# Fitting an antibody Fv to a mycobacterial SecDF P1 head subdomain

An antibody at this site had to satisfy two kinds of chemistry at once. The strands and loops of the target, a SecDF P1 head subdomain domain-containing protein from Mycobacteriaceae, offered aromatic and aliphatic side chains that favor burial, interspersed with carboxylates and amides that are costly to bury without a partner.

Target sequence: MVHRFSARGAAAWLGSAGLLAAALCGCQQAHKPAPPTSSTTAPPGTTAPPPPPPPVVKIAPLPVRPVTKSQPTTPAVKCPATDPNAPVKPTDALTTCDIGRTTVYTLGPETTQLGLLRVDPPKALTADYYELTLVLDPPSAAAWAAFTGAHLQDHVAFLRDNMVLEAPIIEQPATSGRIVLTTQTAQSAAQLAQLVGRPG

Starting Fv: VH: EVQLLESGGGLVQPGGSLRLSCAASGFKFSNYDMSWVRQAPGKGLEWVSAIGEFSDQTYYADSVKGRFTISRDNSKNTLYLQMNSLRDEDTAVYYCAKFSQHGHSPFFSDWGQGTLVTVSS VL: DIQMTQSPSSLSASVGDRVTITCQASQDISIFLNWYQQRPGKAPKLLIFEASKLQTGVPSRFSGSGSGTDFTFTISSLQPEDIATYYCQQSKELPFTFGQGTKLEIK

Modelled complex:
């Protein structure tokens, strides 16, 4: 019997809980920290100092909104049209889809925006499953740990361009300073990394 | 601590009906997808039905589709299974199960103790 | 539907032994495989999710590995309380399906 259910259908049937690890763990797996930068004493007078490092591109903050409802897209339940002349404010409720357009979310106002230091290159777990690690800046890591500790089992969504990237339930305090997103192809992992890492 | 407590099982004749209940506590019930899984005596586990956190998303195994209805009342933290047109092959222990998910991988994180349904003439 | 086949169907081992159970899926399920323990007369209990991740509170003697169609569950040093039937379960797609179970006895 040919089965009609796909991996995206599994996420849709579970509503918006498709990426628990992003909120629950905040990357509970022990990841190696970035190597420390070395410092050295400059030699006297005969060579120019090393060139300054290239400018760090500031990554746009990552908005977080509570999920109040979700439902699969159908011919009768479609992704809302956007109106560029009436943008939705952070203080407004938002109805939107995920980036795959498989789920319509009803979201409350933004509860926070997370500052990112970097988005690590995607890591393949298998040929069909990829992790993308987001490294929070230190103030956001502290704020996120406090928020997740106070909001256990709350349903939240991470957004870019008012699209839901992922919408996990917070299963434990996120104390690692990292958020892990998952996706199913190398192409979608690269696209997600570019979208999340967009300059502010 | 997550607790799931099933009730409503019993002896019923073929063609009869039963309604199972599962009282949930120790977690924010309204934020989690829920499921029924059954186990015929001496047999393995069989997924029966699932319901999304918002109750408008329901799924059924082909063996029960059209006869069973899953529902939930989030104000009472209770999951239900209405079983109609019962058959001998529906005889099983019925477990209430809570979903959790990691990435795109769902799993049954917590299980109740089960309630026995016996369908016999 | 995805069929899940466990091997062996039953086994007997001594305390301290390394125990290995395999699970084969009828099609590629990536890493979407879970393992459950069911002690006699009890409800199932989650041990491992996502092929290799231990659920909170599960002893480290339990482990899982594999991807695609072939998966392995291991108890590194068998304990008396590990008497149970063990089930694999795919969560790639509906209907979620279980292996037939592996009954483990101590002897």

Every structure and binding effect described here was computed, and none was measured. Residues are numbered sequentially along each chain rather than by an antibody convention. Those marked heavy or light belong to the Fv, and all others to the target. Each mutant was built on, and compared with, the best design so far, called the working design.

## 1. Heavy K28P/light S30L

Heavy Lys28, in CDR-H1, formed a salt bridge with Asp154 and a hydrogen bond to the Leu152 backbone. It also lay against Gln153 and bonded to it through its own backbone. Light Ser30, in CDR-L1, hydrogen-bonded to Thr126.

The pair was predicted to weaken binding severely and was dropped. No reliable pose emerged. Proline has neither a charge nor a backbone NH, and leucine has no hydroxyl, so either mutation could have removed an important polar link.

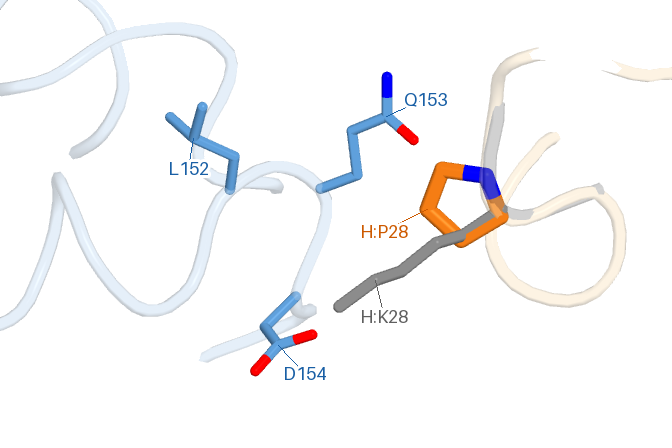
Heavy K28P, overlaid on the earlier pose, beside Leu152, Gln153 and Asp154, with the old side chain gray, the new one orange and target residues blue. Dashes in these pictures mark polar contacts in a single prediction; the text follows the consensus of the predictions, so the two can differ.

## 2. Heavy S100R/P106K

Both positions lay in CDR-H3. Heavy Ser100 only grazed Glu171, and heavy Pro106 had no consistent partner.

Predicted affinity stayed about level, so the working design was unchanged. In a shifted pose, heavy Arg100 rested against Glu171 without a salt bridge, and heavy Lys106 met Phe5. The extra contact may only have offset the cost of partly burying unpaired charges.

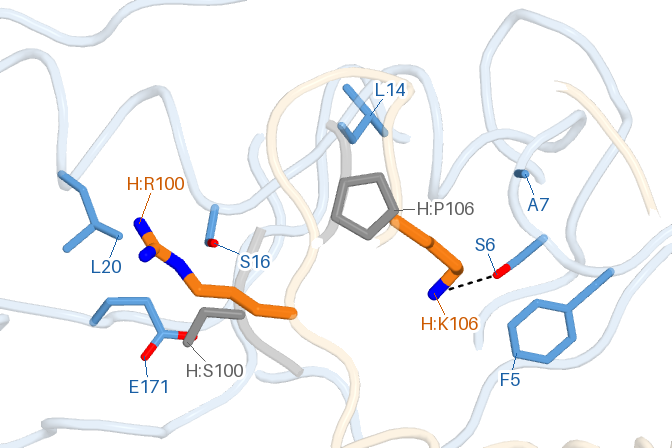
Heavy S100R/P106K with nearby target residues, including Phe5 and Glu171.

## 3. Heavy D33A

Heavy Asp33, in CDR-H1, made no steady contact with the target.

Put simply, the alanine mutant was expected to hold the target less tightly, and it was discarded. The pose moved, with heavy Ala33 brushing Leu14 and heavy Pro106 settling against Ala10. These contacts did not explain the loss, though the aspartate may have helped organize the neighboring loops.

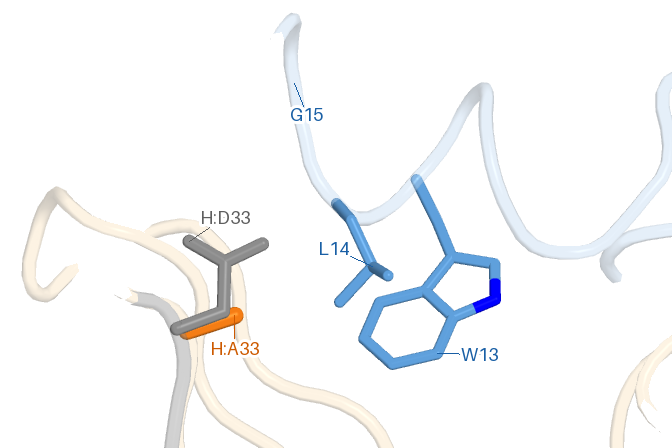
Heavy D33A near Trp13, Leu14 and Gly15.

## 4. Heavy K28L/G103M

Heavy Lys28 was again the link to Leu152, Gln153 and Asp154. Heavy Gly103, in CDR-H3, lay at the margin of Tyr129 and Thr182.

Modelled binding fell far below that of the working design, and the mutant, which had no dependable pose, was set aside. A second failure involving heavy Lys28 cast suspicion on the lost salt bridge. However, putting methionine in place of a small, flexible glycine could also have crowded or distorted CDR-H3.

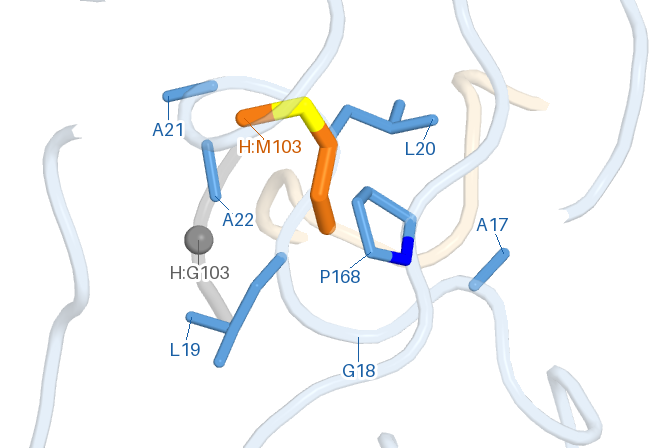
Heavy G103M, overlaid on the earlier pose, near Ala17 to Ala22 and Pro168.

## 5. Light I31L/L94V

Light Ile31, in CDR-L1, leaned on Tyr129, while light Leu94, in CDR-L3, lay against Phe5.

The variant's predicted affinity rose, and it became the working design. After a shift in pose, light Leu31 reached Leu125 and Thr126 as well as Tyr129, and light Val94 retained Phe5. Leucine branches farther from the backbone than isoleucine, which may have suited this strand surface, although the mutations were not separated here.

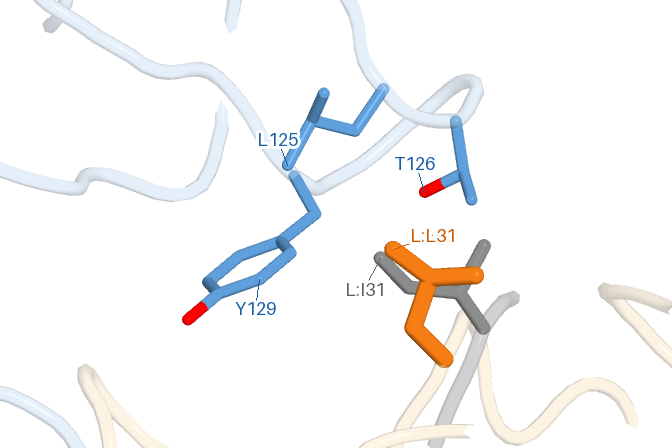
Light I31L beside Leu125, Thr126 and Tyr129.

## 6. Heavy I51T

Heavy Ile51, in CDR-H2, had no lasting contact with the target.

The mutant was expected to bind much as before and was not kept. Threonine also stayed clear of the target, but the pose changed, separating heavy Glu53 from His155 and heavy Phe54 from Thr68. Those particular contacts seemed to carry little weight.

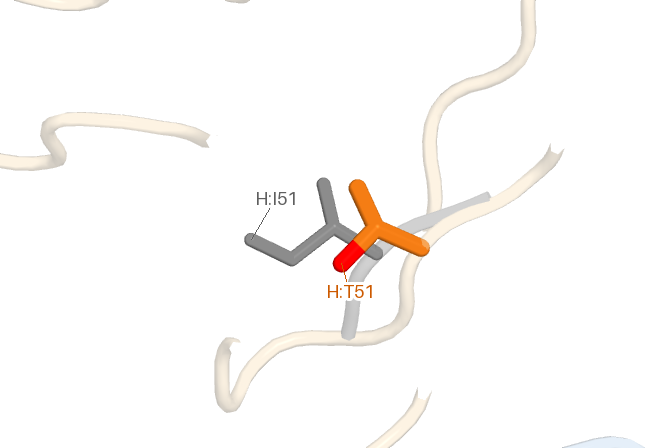
Heavy I51T, with no target residue close enough to be drawn.

## 7. Heavy Y32L/Q57W

Heavy Tyr32, in CDR-H1, nestled against Gln153, Ile169 and Glu171 and hydrogen-bonded to Glu171. Heavy Gln57, in CDR-H2, bonded to the Ser70 backbone and rested on Pro72.

The calculation pointed to much weaker binding, with no trustworthy pose, and the pair was rejected. Leucine could supply neither the flat ring nor the hydroxyl that suited this mixed patch. The bulk of tryptophan beside the Ser70 strand may have contributed too.

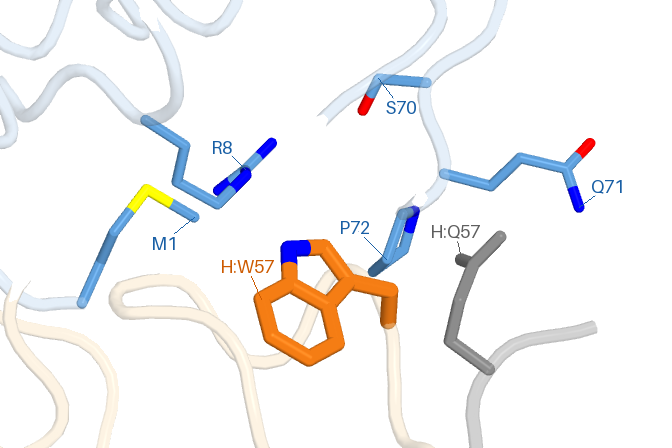
Heavy Q57W with nearby target residues, including Ser70, Gln71 and Pro72.

## 8. Light F32L

Light Phe32, in CDR-L1, was packed against Tyr129.

With leucine there, the predicted affinity sank, so phenylalanine stayed. Light Leu32 made no steady target contact, and a new hydrogen bond from heavy His104 to the Thr182 backbone did not compensate. Hydrophobicity alone was apparently insufficient, and the position probably needed the reach and broad face of a ring.

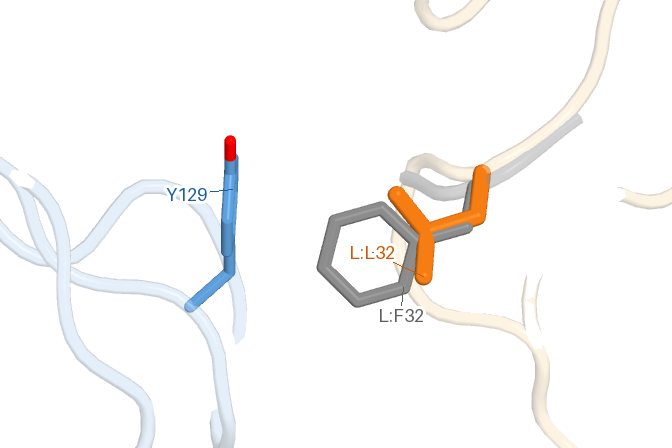
Light F32L beside Tyr129.

## 9. Heavy Y59G/light K92E

In the working design, heavy Tyr59 of CDR-H2 lay over Phe5 and Ser6 and bonded to the Phe5 backbone. Light Lys92, in CDR-L3, formed a salt bridge with Asp128.

Computed binding was essentially unchanged, and neither mutation was retained. In the rearranged complex, heavy Gly59 merely skimmed His3 and Phe5, and heavy Gln57 lost its bond to Ser70. Light Glu92 found a salt bridge with Arg8 and backbone hydrogen bonds to Ser6 and Arg8, while heavy Asp33 paired with Arg4. New partners near the target's N-terminus seemingly balanced the losses.

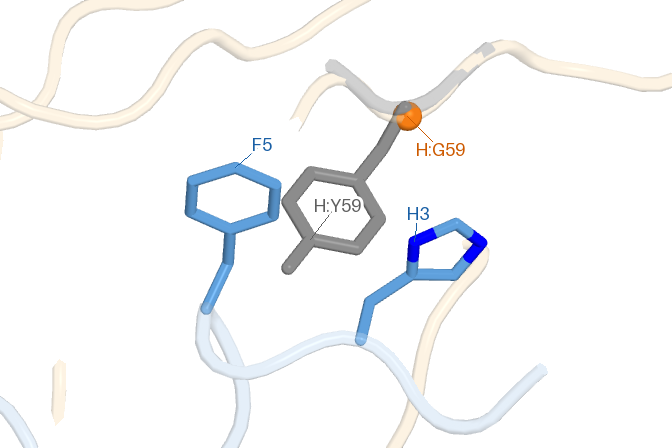
Heavy Y59G near His3 and Phe5, with the old binder overlaid on the new pose.

## 10. Heavy H104L

Heavy His104, in CDR-H3, touched Leu14, Tyr129 and Thr182. It hydrogen-bonded to Thr182 and, through its backbone, to Tyr129.

This mutation was predicted to strengthen binding and was carried forward. Heavy Leu104 kept the backbone bond and lay along Tyr129, Thr182, Thr183 and Gln184. As the pose adjusted, light Glu50 gained packing and a hydrogen bond with Tyr129, and light Asp28 moved away from the like-charged Asp128, although heavy Gln57 let go of Ser70. Leucine probably suited the tyrosine ring and threonine methyl groups while being cheaper to bury than imidazole.

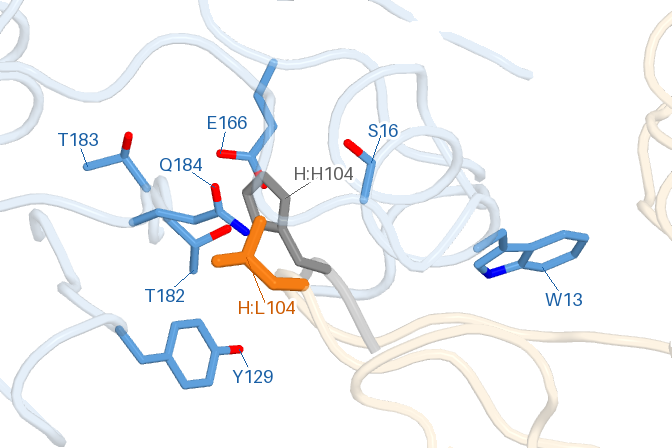
Heavy H104L with nearby target residues, including Tyr129, Thr182, Thr183 and Gln184.

## 11. Heavy Y32K/F99T

Heavy Tyr32 still covered Gln153, Ile169 and Glu171, with its hydrogen bond to the glutamate. Heavy Phe99, at the base of CDR-H3, only brushed Trp13.

The mutant's predicted affinity dropped steeply, and it went no further. Heavy Lys32 bonded to Gln153 and touched Ile169 but did not pair with Glu171, which bonded to heavy Ser100 instead. Heavy Thr99 had no steady contact, and heavy Lys28 and Asn31 both lost hold of Gln153. The tyrosine may have kept CDR-H1 in register, though the accompanying mutation left that unproven.

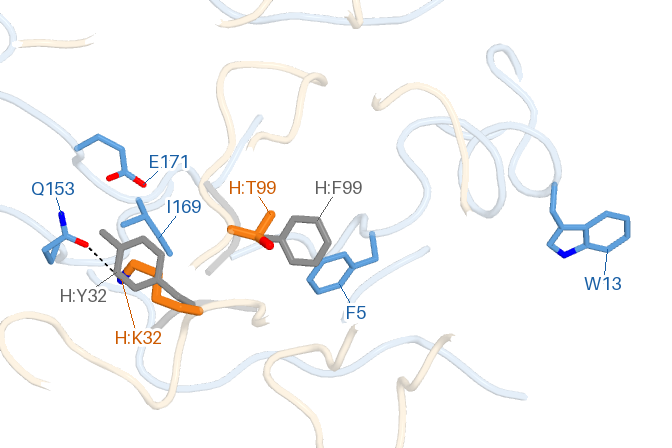
Heavy Y32K/F99T near Phe5, Trp13, Gln153, Ile169 and Glu171.

## 12. Heavy Q101I/light V94L

Heavy Gln101, in CDR-H3, rested on His3 and bonded to the Arg4 backbone. Light Val94 had by then drifted out of steady contact.

In the model, this Fv held on about as tightly as the working design, which remained in place. Heavy Ile101 exchanged the hydrogen bond for packing against Leu14 and Gly18 while keeping His3, and light Leu94 regained Phe5. It looked like an even trade. The harmless return of leucine also hinted that light I31L had driven the gain in mutant 5.

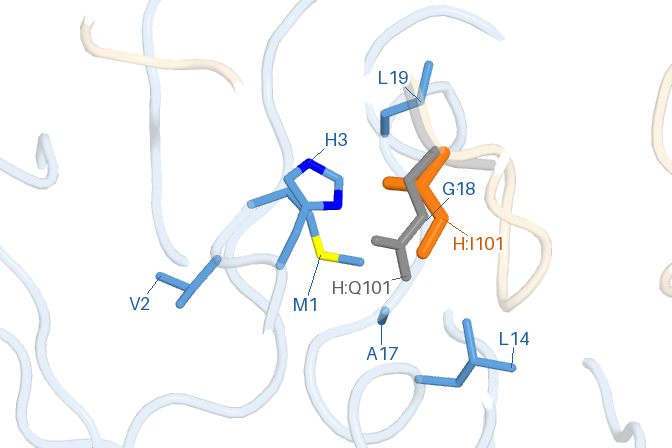
Heavy Q101I with nearby target residues, including His3, Leu14 and Gly18.

## 13. Heavy F99V

Heavy Phe99 had only its glancing contact with Trp13.

Valine left predicted binding about the same and was not adopted. It met Phe5 in a shifted pose. The ring thus seemed dispensable, which pointed toward heavy Y32K in mutant 11, although polar threonine need not behave like valine.

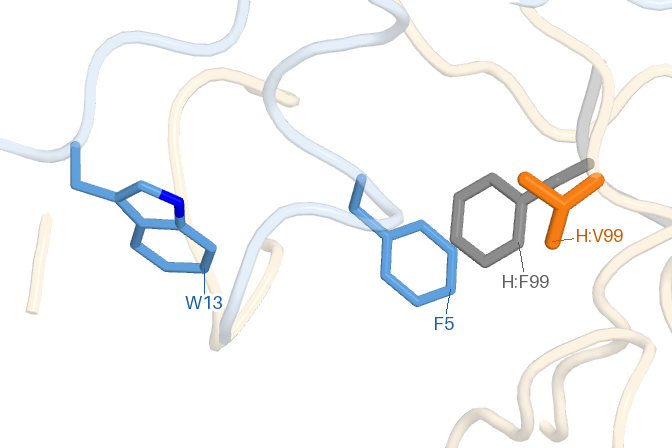
Heavy F99V near Phe5 and Trp13.

## 14. Heavy S100R/P106K

The pair from mutant 2 was now made on a background carrying light I31L/L94V and heavy H104L. Heavy Ser100 still grazed Glu171, while heavy Pro106 now lay against Phe5.

Computed affinity climbed, making this the working design. The pose shifted, heavy Arg100 formed a salt bridge with Glu171, heavy Lys106 lay against Phe5 and Trp13, and light Val94 recovered Phe5. The intervening mutations may have seated CDR-H3 where arginine could pair its charge and lysine's long chain could cover the aromatic rings. Their individual contributions remained unresolved.

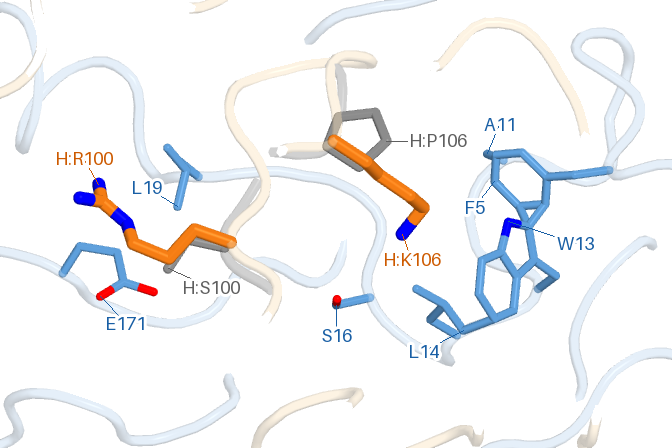
Heavy S100R/P106K with nearby target residues, including Phe5, Trp13 and Glu171.

## 15. Heavy G52P/Q57E

Heavy Gly52, in CDR-H2, had no regular target contact. Heavy Gln57 was once more bonded to the Ser70 backbone and resting on Pro72.

The expected grip on the target hardly changed, and the pair was not taken forward. In an altered pose, heavy Pro52 just reached Trp13, heavy Glu57 kept only a trace of contact with Pro72, and light Val94 left Phe5. As in mutants 9 and 10, the Ser70 bond appeared expendable.

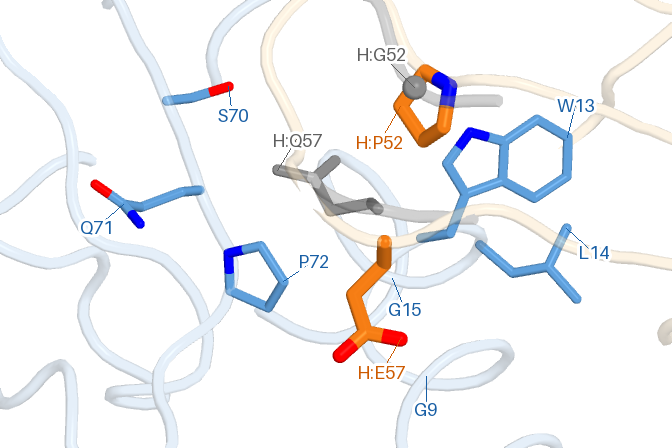
Heavy G52P/Q57E with nearby target residues, including Trp13, Ser70 and Pro72.

## 16. Heavy G52P/light K92R

Heavy Gly52 was free of steady contacts, and light Lys92 was paired with Asp128.

This combination was predicted to weaken binding drastically, gave no credible pose and was discarded. Proline had been tolerated in mutant 15, so the larger guanidinium of arginine may have fitted poorly. Yet light position 92 had accepted glutamate in another pairing, and the cause remained uncertain.

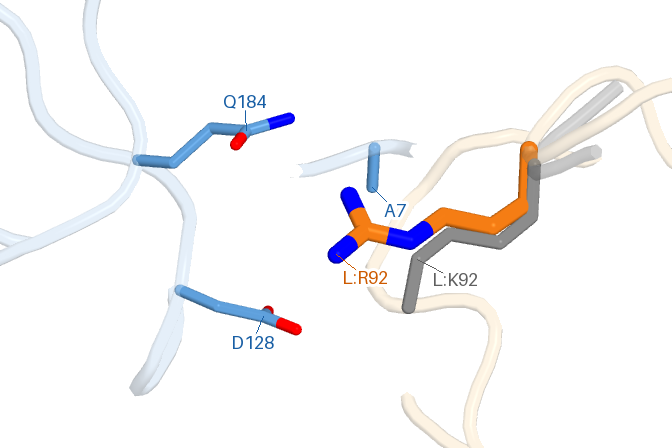
Light K92R, overlaid on the earlier pose, near Ala7, Asp128 and Gln184.

## What the predictions favored

The best design was mutant 14, carrying heavy S100R/H104L/P106K and light I31L/L94V. It was predicted to bind far better than the starting Fv, with a confidently modelled interface.

Final Fv: VH: EVQLLESGGGLVQPGGSLRLSCAASGFKFSNYDMSWVRQAPGKGLEWVSAIGEFSDQTYYADSVKGRFTISRDNSKNTLYLQMNSLRDEDTAVYYCAKFRQHGLSKFFSDWGQGTLVTVSS VL: DIQMTQSPSSLSASVGDRVTITCQASQDISLFLNWYQQRPGKAPKLLIFEASKLQTGVPSRFSGSGSGTDFTFTISSLQPEDIATYYCQQSKEVPFTFGQGTKLEIK

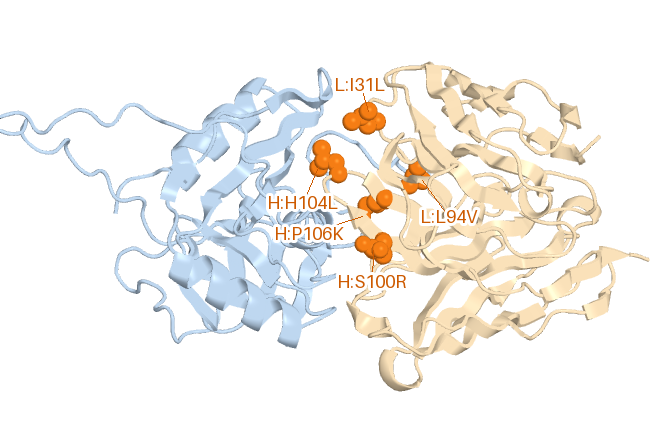
The final complex, with the target pale blue, the binder pale orange and side chains that differ from the start shown as orange spheres.

The clearest preferences lay around Tyr129. The predictions favored an aromatic ring at light 32 and leucine at heavy 104, each supported by a single mutation, and probably leucine at light 31 to reach Leu125 and Thr126.

Along the acidic surface, they favored keeping heavy Lys28 against Asp154 and heavy Tyr32 across Gln153, Ile169 and Glu171, although that evidence came from double mutants. Heavy Arg100 beside Glu171 and heavy Lys106 over Phe5 and Trp13 were favored together, but only on the later background, where the salt bridge formed. Heavy 51, 57, 99 and 101 and light 94 appeared more permissive.

The predictions argued against replacing the rings at heavy 32 and light 32, stripping the charge from heavy 28, putting alanine at heavy 33 and combining heavy Pro52 with light Arg92. Overall, they favored close nonpolar packing around Tyr129, flanked by positive side chains placed to reach the target's carboxylates.